Biochemist: The target is the DNA double-strand break repair Rad50 ATPase from Pyrococcus furiosus.

Target sequence: MENLRQLKEKLGDKSPEDIKKLLEELETKKTTIEEERNEITQRIGELKNKIGDLKTAIEELKKAKGKCPVCGRELTDEHREELLSKYHLDLNNSKNTLAKLIDRKSELERELRRIDMEIKRLTPLLTVAEQIRSIEEELN

Starting minibinder: SSSSSSKSSKKAKKKAKLAIIRANLAIIDDLNDIQDILLDLLDDDDDDDDDDEEARATLRGSMFTINQIPQIIQMAMQLL

Predicted complex (target, then binder):
């Protein structure tokens, strides 16, 4: 634990009110980021499920003979290749979206760690600022 | 130029178009495999990303490049 002199040097001229305001702002920001992170986590799960379904549909279409498994009509080579092209494009786009969501989730998790570190830094400084305020009030 | 074998020429053009589509689908399959590798790297639960920002920027660049290729291929196939 840092001694009082070291904490006073780090405190500078900040008042208890200044530090409380900073801590409140950090907690509000933390809540907002946690909400976005949780929404993204849900979207990632849904998108992984969609990707799995698309992979299954592509494999079934590759193996299909006679009838189209999607529409029930006779499956020509041209119809098969056209549907495969559309499914592959949707699969690729879904994987790109998934990559963006994973990257965004990582960014939010890094920001949450930065916020937690700042809260840990400011909390003992608030205690020091309150102690200084109390001493100054006793001298006056 | 006159053509007296229009059925044979249409079959040859349709066969060539299908060959192009099949080749493009093979490219898309390879891109799917590359995307799976990139997604596994991005979805690493052990990532402390503050020290790996350059690596993640490289992965983002690769994903952007791969994303453009399927759109170009689909547009080209619609012109067939």
């Amino acid at each position: 634990m840092e001694n009082l002199r070291q904490l006073k040097e780090k405190l500078g001229d900040k008042s208890p009110e200044d530090i409380k305001k900073l801590l409140e702002e950090l907690e509000t920001k933390k809540t907002t980021i946690e909400e976005e992170r949780n929404e993204i986590t849900q979207r990632i799960g849904e998108l992984k499920n969609k990707i799995g379904d698309l992979k299954t549909a592509i494999e079934e279409l590759k193996k299909a003979k006679g009838k189209c498994p999607v529409c029930g009509r006779e499956l020509t080579d041209e119809h098969r290749e056209e549907l495969l092209s559309k499914y592959h494009l949707d699969l690729n786009n879904s994987k790109n979206t998934l990559a963006k969501l994973i990257d965004r989730k990582s960014e939010l998790e890094r920001e949450l760690r930065r916020i937690d570190m700042e809260i840990k830094r400011l909390t003992p400084l608030l205690t020091v600022a309150e102690q200084i305020r109390s001493i100054e009030e006793e001298l006056n | 130029s006159s053509s007296s074998s229009s059925k044979s020429s249409k079959k040859a053009k349709k066969k060539a178009k299908l060959a192009i589509i099949r080749a493009n689908l093979a490219i898309i399959d390879d891109l799917n495999d590359i995307q799976d590798i990139l997604l596994d790297l991005l979805d690493d639960d052990d990532d402390d990303d503050d020290d790996d920002e350059e690596a993640r920027a490289t992965l983002r660049g690769s994903m952007f490049t791969i994303n453009q290729i399927p759109q170009i291929i689909q547009m080209a196939m619609q012109l067939l």

Structural biologist: Every structure and binding outcome here comes from computation rather than experiment.

Biochemist: The first round puts phenylalanine in place of Asn32 and glutamate in place of Asp43, in the binder's first helix. The start has no reliable pose, so no assignable contacts. Is predicted binding better?

Structural biologist: Far better, making this the working design. Phe32 packs against the target's His88, Leu91, Asn92 and Lys95, while Glu43 pairs with its Lys48 and touches Ile102. Burying a ring and pairing charges may both help.

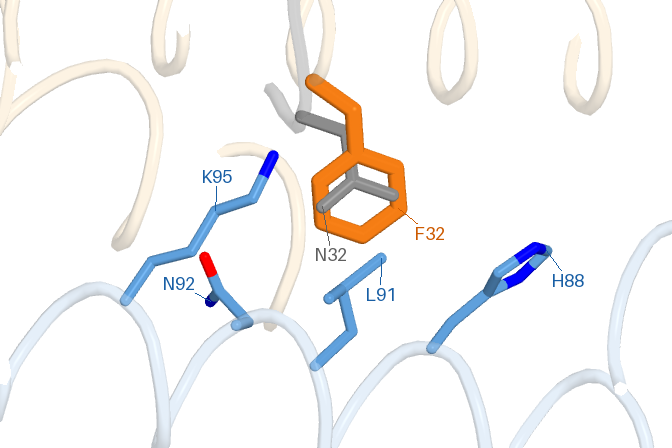
Phenylalanine in place of Asn32 near His88, Leu91, Asn92 and Lys95, with old side chains gray, new ones orange and target residues blue. Throughout, dashed lines are the polar contacts of just the one model drawn; the text goes by what most predictions agree on, which may be fewer bonds.

Biochemist: How do arginine in place of Leu39 and methionine in place of second-helix Ile66 alter the interaction? Leu39 rests on the target's Lys95, Leu98 and Ala99, Ile66 on its Asn92.

Structural biologist: The predicted interaction is greatly diminished, with no reliable pose. Arginine may be repelled by Lys95, though methionine could contribute.

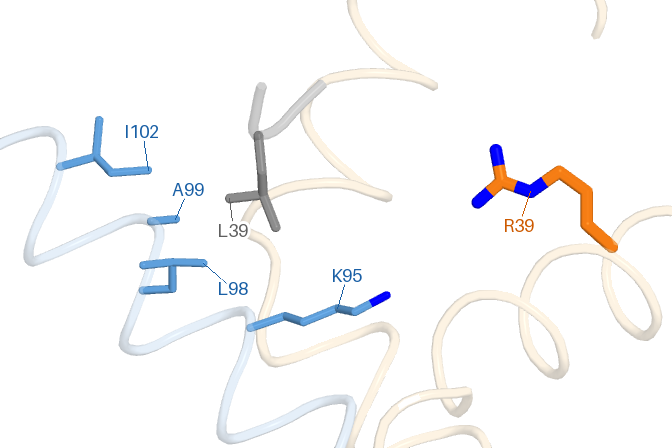
Arginine in place of Leu39, overlaid on the earlier pose near target Lys95, Leu98 and Ala99.

Biochemist: Take tyrosine in place of both Phe32 and Gln35. Phe32 has its patch around the target's Leu91; Gln35 hydrogen-bonds to target Asn92 and touches Lys95. Is this expected to bind less well?

Structural biologist: Yes, much less well. The pose becomes uncertain, perhaps because the neighbouring rings crowd each other.

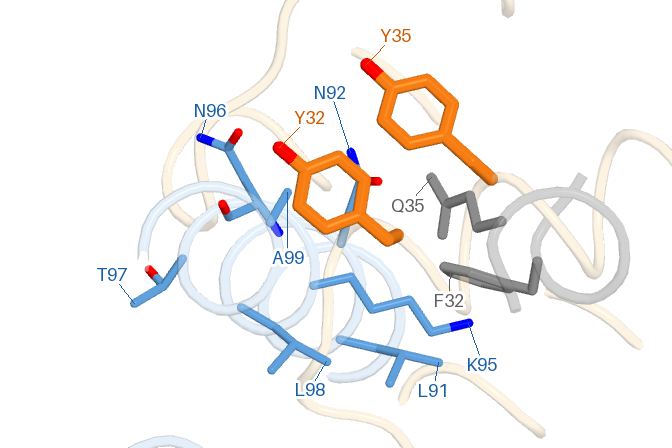
Tyrosine in place of Phe32 and Gln35, overlaid on the earlier pose near target Leu91, Asn92 and Lys95.

Biochemist: Would threonine in place of Gln35, that Asn92 partner, and phenylalanine in place of Leu59, which grazes target Ala99, make binding worse or better?

Structural biologist: Far worse in the prediction, again without a dependable pose. Both variants lacking Gln35 suggest its reach and amide matter, but neither isolates it.

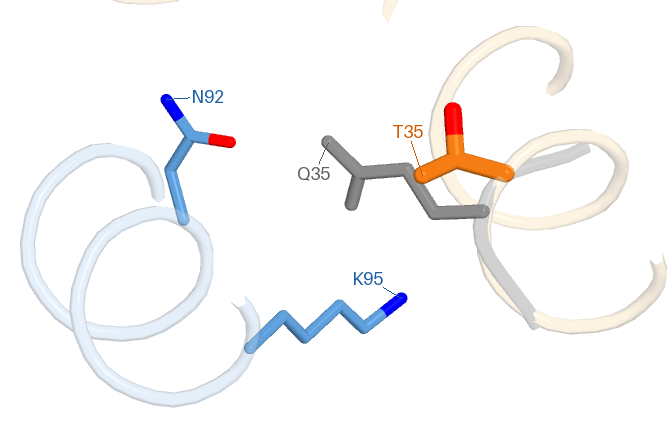
Threonine in place of Gln35, overlaid on the earlier pose near target Asn92 and Lys95.

Biochemist: Is predicted binding better with asparagine in place of Asp46 and isoleucine in place of Pro70? They only brush the target's Arg113 and Ser85, respectively.

Structural biologist: Better, yes, and we carry both forward. The pose shifts, with Asn46 hydrogen-bonding to target Ser106 and Ile70 packing on Asn92. Removing proline may also steady the second helix.

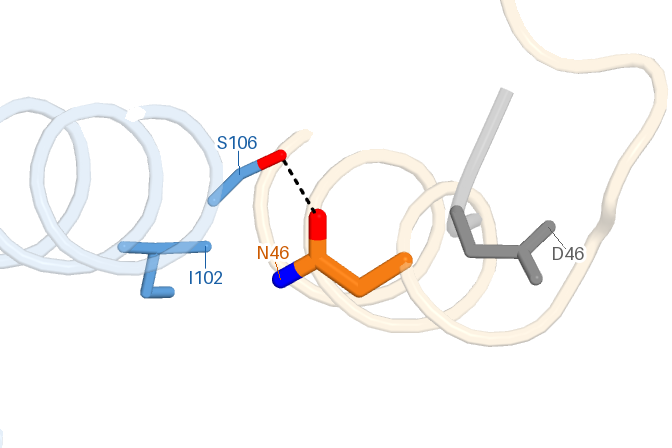
Asparagine in place of Asp46, near target Ile102 and Ser106.

Biochemist: What about histidine in place of Asp29 and methionine in place of Glu43? Those acids pair with the target's Lys62 and Lys48.

Structural biologist: The modelled interaction is diminished. His29 hardly reaches Lys62, and Met43 merely packs against Lys48 and Ile102. Losing the salt bridges probably explains it.

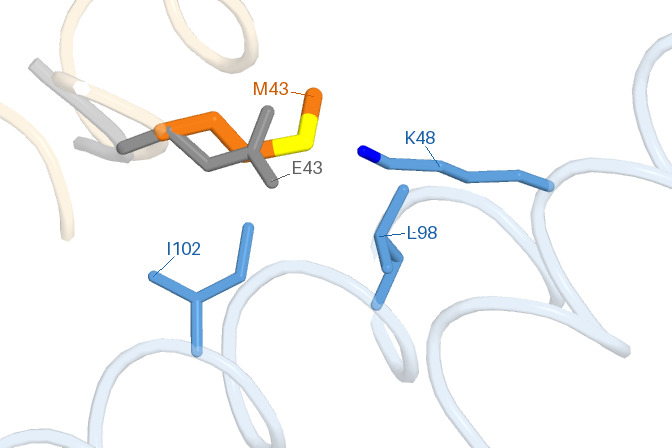
Methionine in place of Glu43, near target Lys48, Leu98 and Ile102.

Biochemist: Does predicted binding suffer with methionine in place of Leu25, which skims target Glu81 and His88, and valine in place of Phe32, on the Leu91 patch?

Structural biologist: Yes, greatly. Met25 packs on Leu84 and His88, but Val32 packs only on Leu91. Valine is probably too small to cover the patch.

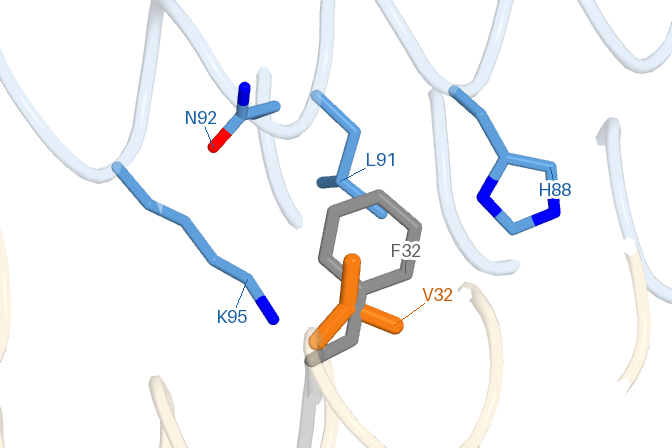
Valine in place of Phe32, near target His88, Leu91, Asn92 and Lys95.

Biochemist: Would valine in place of Phe64 and serine in place of Asn67 hurt or help? Phe64 grazes target Asn96; Asn67 packs there and hydrogen-bonds to Asn92.

Structural biologist: Neither, by prediction, so the working design stays. Val64 still grazes Asn96, and Ser67 loses packing but keeps the hydrogen bonds, which may suffice.

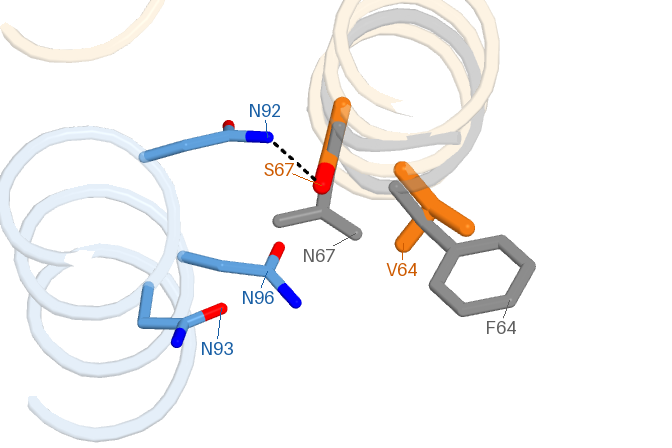
Serine in place of Asn67 and valine in place of Phe64, near target Asn92 and Asn96.

Biochemist: Is predicted binding better with tryptophan in place of Arg56, which pairs with target Asp103 near Arg110, and glutamine in place of Asn67, Asn92's partner?

Structural biologist: No, it's worse. Trp56 finds no lasting contact, and Gln67 keeps its backbone bond to Asn92 but loses the side-chain one. Either lost polar link could be responsible.

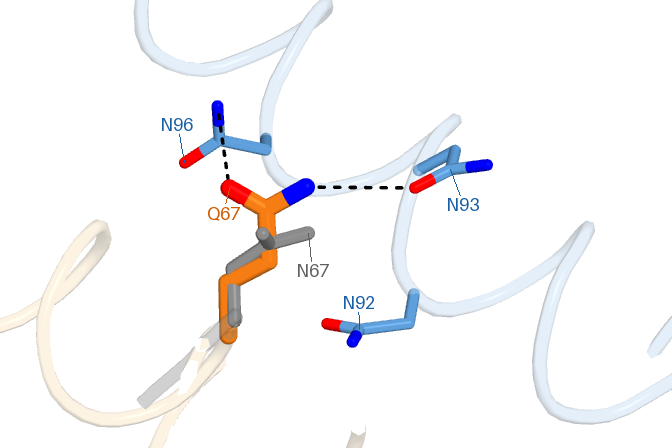
Glutamine in place of Asn67, near target Asn92, Asn93 and Asn96.

Biochemist: Consider methionine in place of Arg60, and leucine in place of both Met63 and Gln74. On the target, Arg60 pairs with Asp103, Met63 touches Lys95 and Ala99, and Gln74 hydrogen-bonds to Ser85's backbone. How does the interaction change?

Structural biologist: It is predicted to be enhanced, and this becomes the working design. Met60 packs on Ala99 and Asp103, Leu63 just brushes Ala99, and Leu74 covers His88 and Leu89. The new nonpolar packing plausibly outweighs the lost polar bonds.

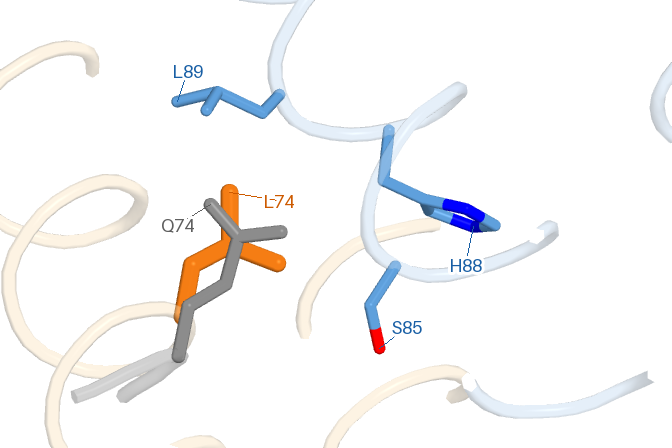
Leucine in place of Gln74, near target Ser85, His88 and Leu89.

Biochemist: Now tyrosine in place of Asp29, isoleucine in place of Leu39 and leucine in place of Asn46. The originals engage the target's Lys62 and His88, its Leu98 patch, and its Ile102 and Ser106, respectively. Is predicted binding weaker?

Structural biologist: No, about equal, and we keep the working design. Tyr29 packs on Lys62 and His88, Ile39 loses Ala99, and Leu46 lies against Lys105 and Ser106. Packing may offset the lost polar bonds.

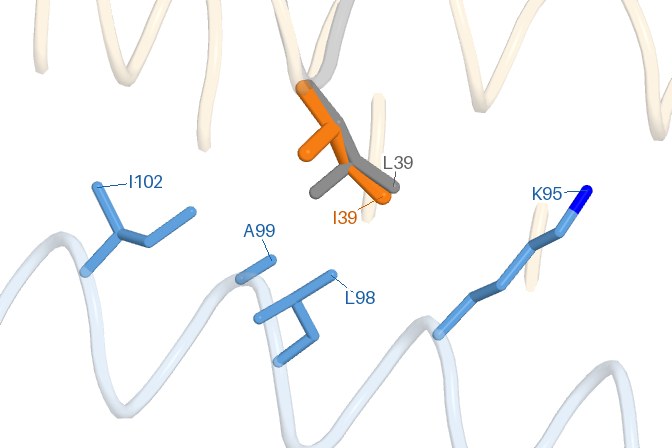
Isoleucine in place of Leu39, near target Lys95, Leu98, Ala99 and Ile102.

Biochemist: Would leucine in place of Lys14, which skims target Glu78, and aspartate in place of Glu53, which pairs with target Arg110, be worse or better?

Structural biologist: Worse, in the model. The binder sits differently, with Leu14 on the target's Ile135, Glu138 and Leu139, and Asp53 without a steady partner. The added leucine may favor a competing site.

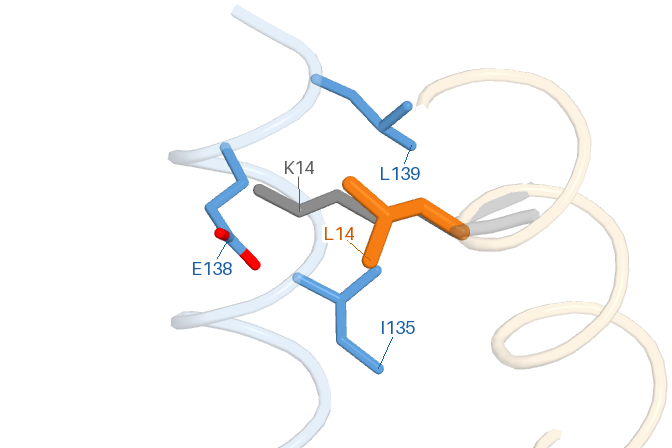
Leucine in place of Lys14 near target Ile135, Glu138 and Leu139, with the old binder overlaid on the new pose.

Biochemist: Is predicted binding better with valine in place of Phe32, phenylalanine in place of Leu39 and leucine in place of Arg56? The originals meet the target's Leu91 patch, Leu98 patch and Asp103, respectively.

Structural biologist: No, worse. Phe39 adds Ile102, but Val32 again packs only on Leu91, and Leu56 cannot form the salt bridge. Those losses probably dominate.

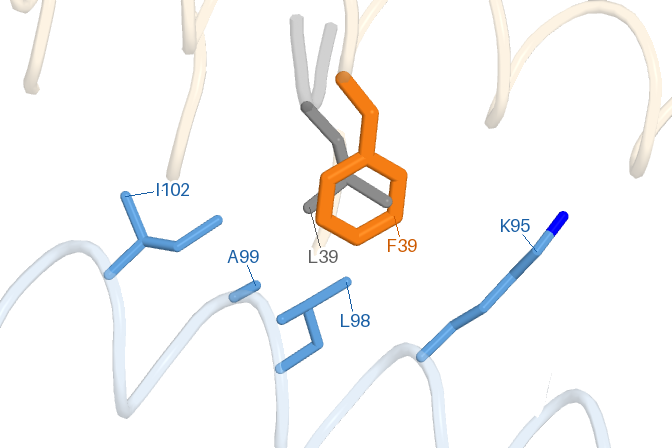
Phenylalanine in place of Leu39, near target Lys95, Leu98, Ala99 and Ile102.

Biochemist: What do proline in place of Ser4, which has no steady contact, and aspartate in place of Asn67, beside target Asn92 and Asn96, do?

Structural biologist: They leave the predicted interaction essentially unaltered, and aren't kept. Pro4 stays clear, while Asp67 hydrogen-bonds to both asparagines. Short polar side chains seem interchangeable there.

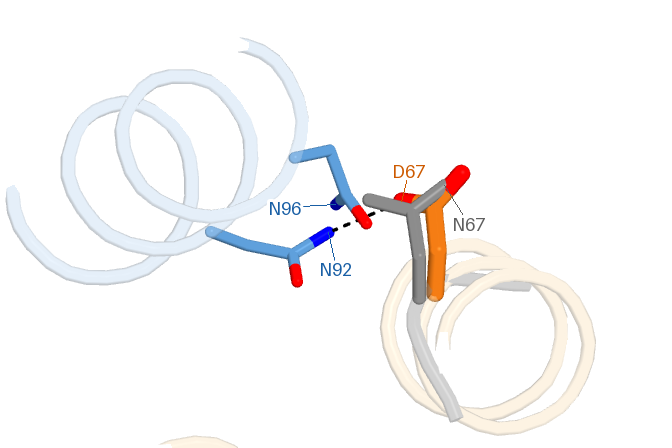
Aspartate in place of Asn67, near target Asn92 and Asn96.

Biochemist: Take lysine in place of Arg22, glutamate in place of Asp36 and methionine in place of Asn46. On the target, Arg22 bridges Asp77 and Glu81, Asp36 bridges Lys55 and Lys95, and Asn46 bonds to Ile102 and Ser106. Is weaker binding expected?

Structural biologist: Yes, weaker. Lys22 only grazes Glu81, Glu36 keeps just Lys55, and Met46 trades hydrogen bonds for packing. Shape apparently matters alongside charge.

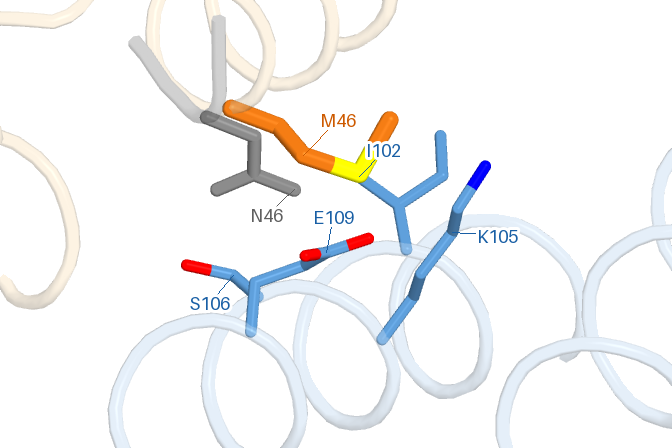
Methionine in place of Asn46, near target Ile102, Lys105 and Ser106.

Biochemist: Would leucine in place of Ala16 and glycine in place of Asp47 hurt or help? Neither original steadily touches the target.

Structural biologist: Neither, as modelled, so the working design stands. Leu16 stays clear and Gly47 just brushes target Arg110 and Arg113. Both positions seem peripheral.

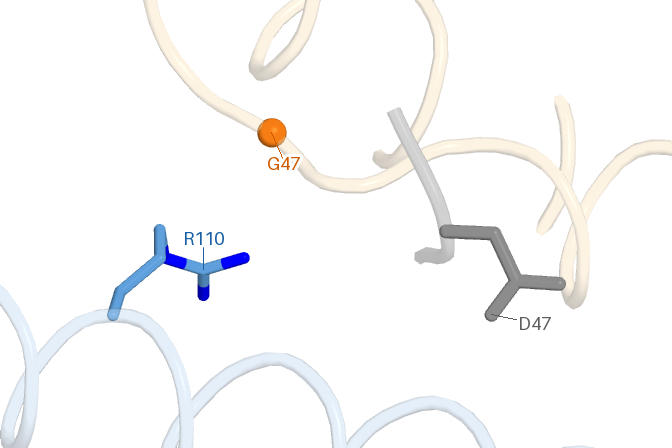
Glycine in place of Asp47 near target Arg110, with the old binder overlaid on the new pose.

Biochemist: Is predicted binding better with proline in place of Asp29, isoleucine in place of Leu39 and tyrosine in place of Arg56? The originals meet the target's Lys62 and His88, Leu98 patch, and Asp103, respectively.

Structural biologist: No, far worse, with no trustworthy pose. Isoleucine was tolerated earlier, so I suspect proline disrupts the first helix, perhaps compounded by removing Arg56.

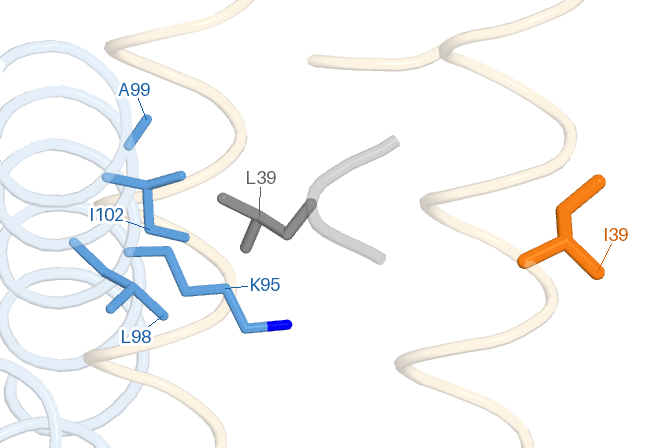
Isoleucine in place of Leu39, overlaid on the earlier pose near target Lys95, Leu98 and Ala99.

Biochemist: How about valine in place of Leu25, arginine in place of Met60 and phenylalanine in place of Leu74? The originals pack on target Leu84 and His88, Ala99 and Asp103, and His88 and Leu89, respectively.

Structural biologist: The predicted interaction is diminished. Val25 hardly reaches His88, Arg60 pairs with Asp103 but leaves Ala99, and Phe74 adds Ser85. Lost packing at 25 and 60 may be the cost.

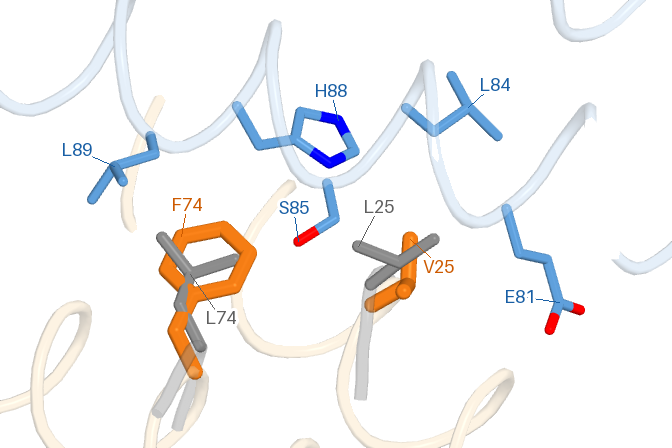
Phenylalanine in place of Leu74 and valine in place of Leu25, near target Leu84, Ser85, His88 and Leu89.

Biochemist: With tyrosine in place of Phe32, on the target's Leu91 patch, and leucine in place of Ile70, on its Asn92, is predicted binding weaker?

Structural biologist: Yes. Leu70 keeps Asn92, while Tyr32 hydrogen-bonds to His88 but no longer packs on Asn92. The binder's Leu25 and Ile28 lose packing too, so the hydroxyl may displace the helix.

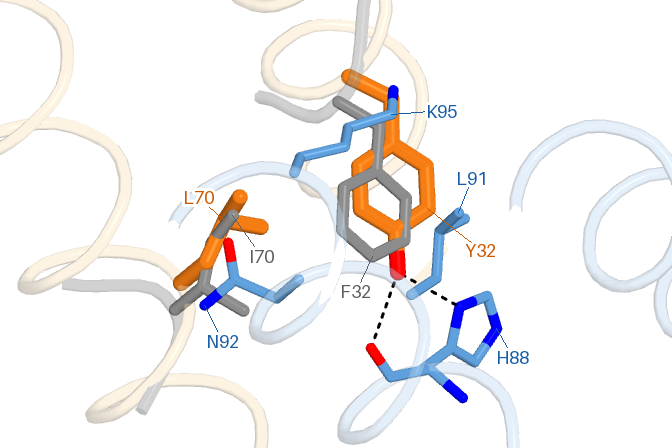
Tyrosine in place of Phe32 and leucine in place of Ile70, near target His88, Leu91 and Asn92.

Biochemist: Which design is best overall?

Structural biologist: The working design from round ten, predicted to bind far better than the start: SSSSSSKSSKKAKKKAKLAIIRANLAIIDDLFDIQDILLDLLEDDNDDDDDDEEARATLMGSLFTINQIIQIILMAMQLL

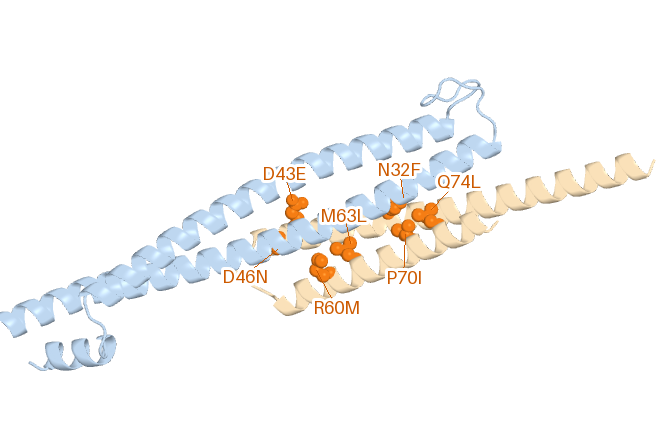
The final complex, with target pale blue, binder pale orange and changed side chains as orange spheres.

Biochemist: What does this target want from a binder?

Structural biologist: The predictions favor two helices laying nonpolar side chains along the target's Leu84 to Ile102 stretch: Phe32 centrally, with Leu25, Leu39, Met60, Ile70 and Leu74. They favor the binder's Gln35 and a short polar residue at 67 facing target Asn92. Around these, binder Asp36 and Glu43 meet target lysines, Glu53 meets Arg110, and Arg22 and Arg56 meet acids, while 29 and 46 can trade polar bonds for packing.

Since replacements always came together, individual roles remain inferences. Still, the predictions argue against valine or tyrosine at 32, arginine at 39, proline within the contacting helical stretches, and giving up salt bridges without compensation.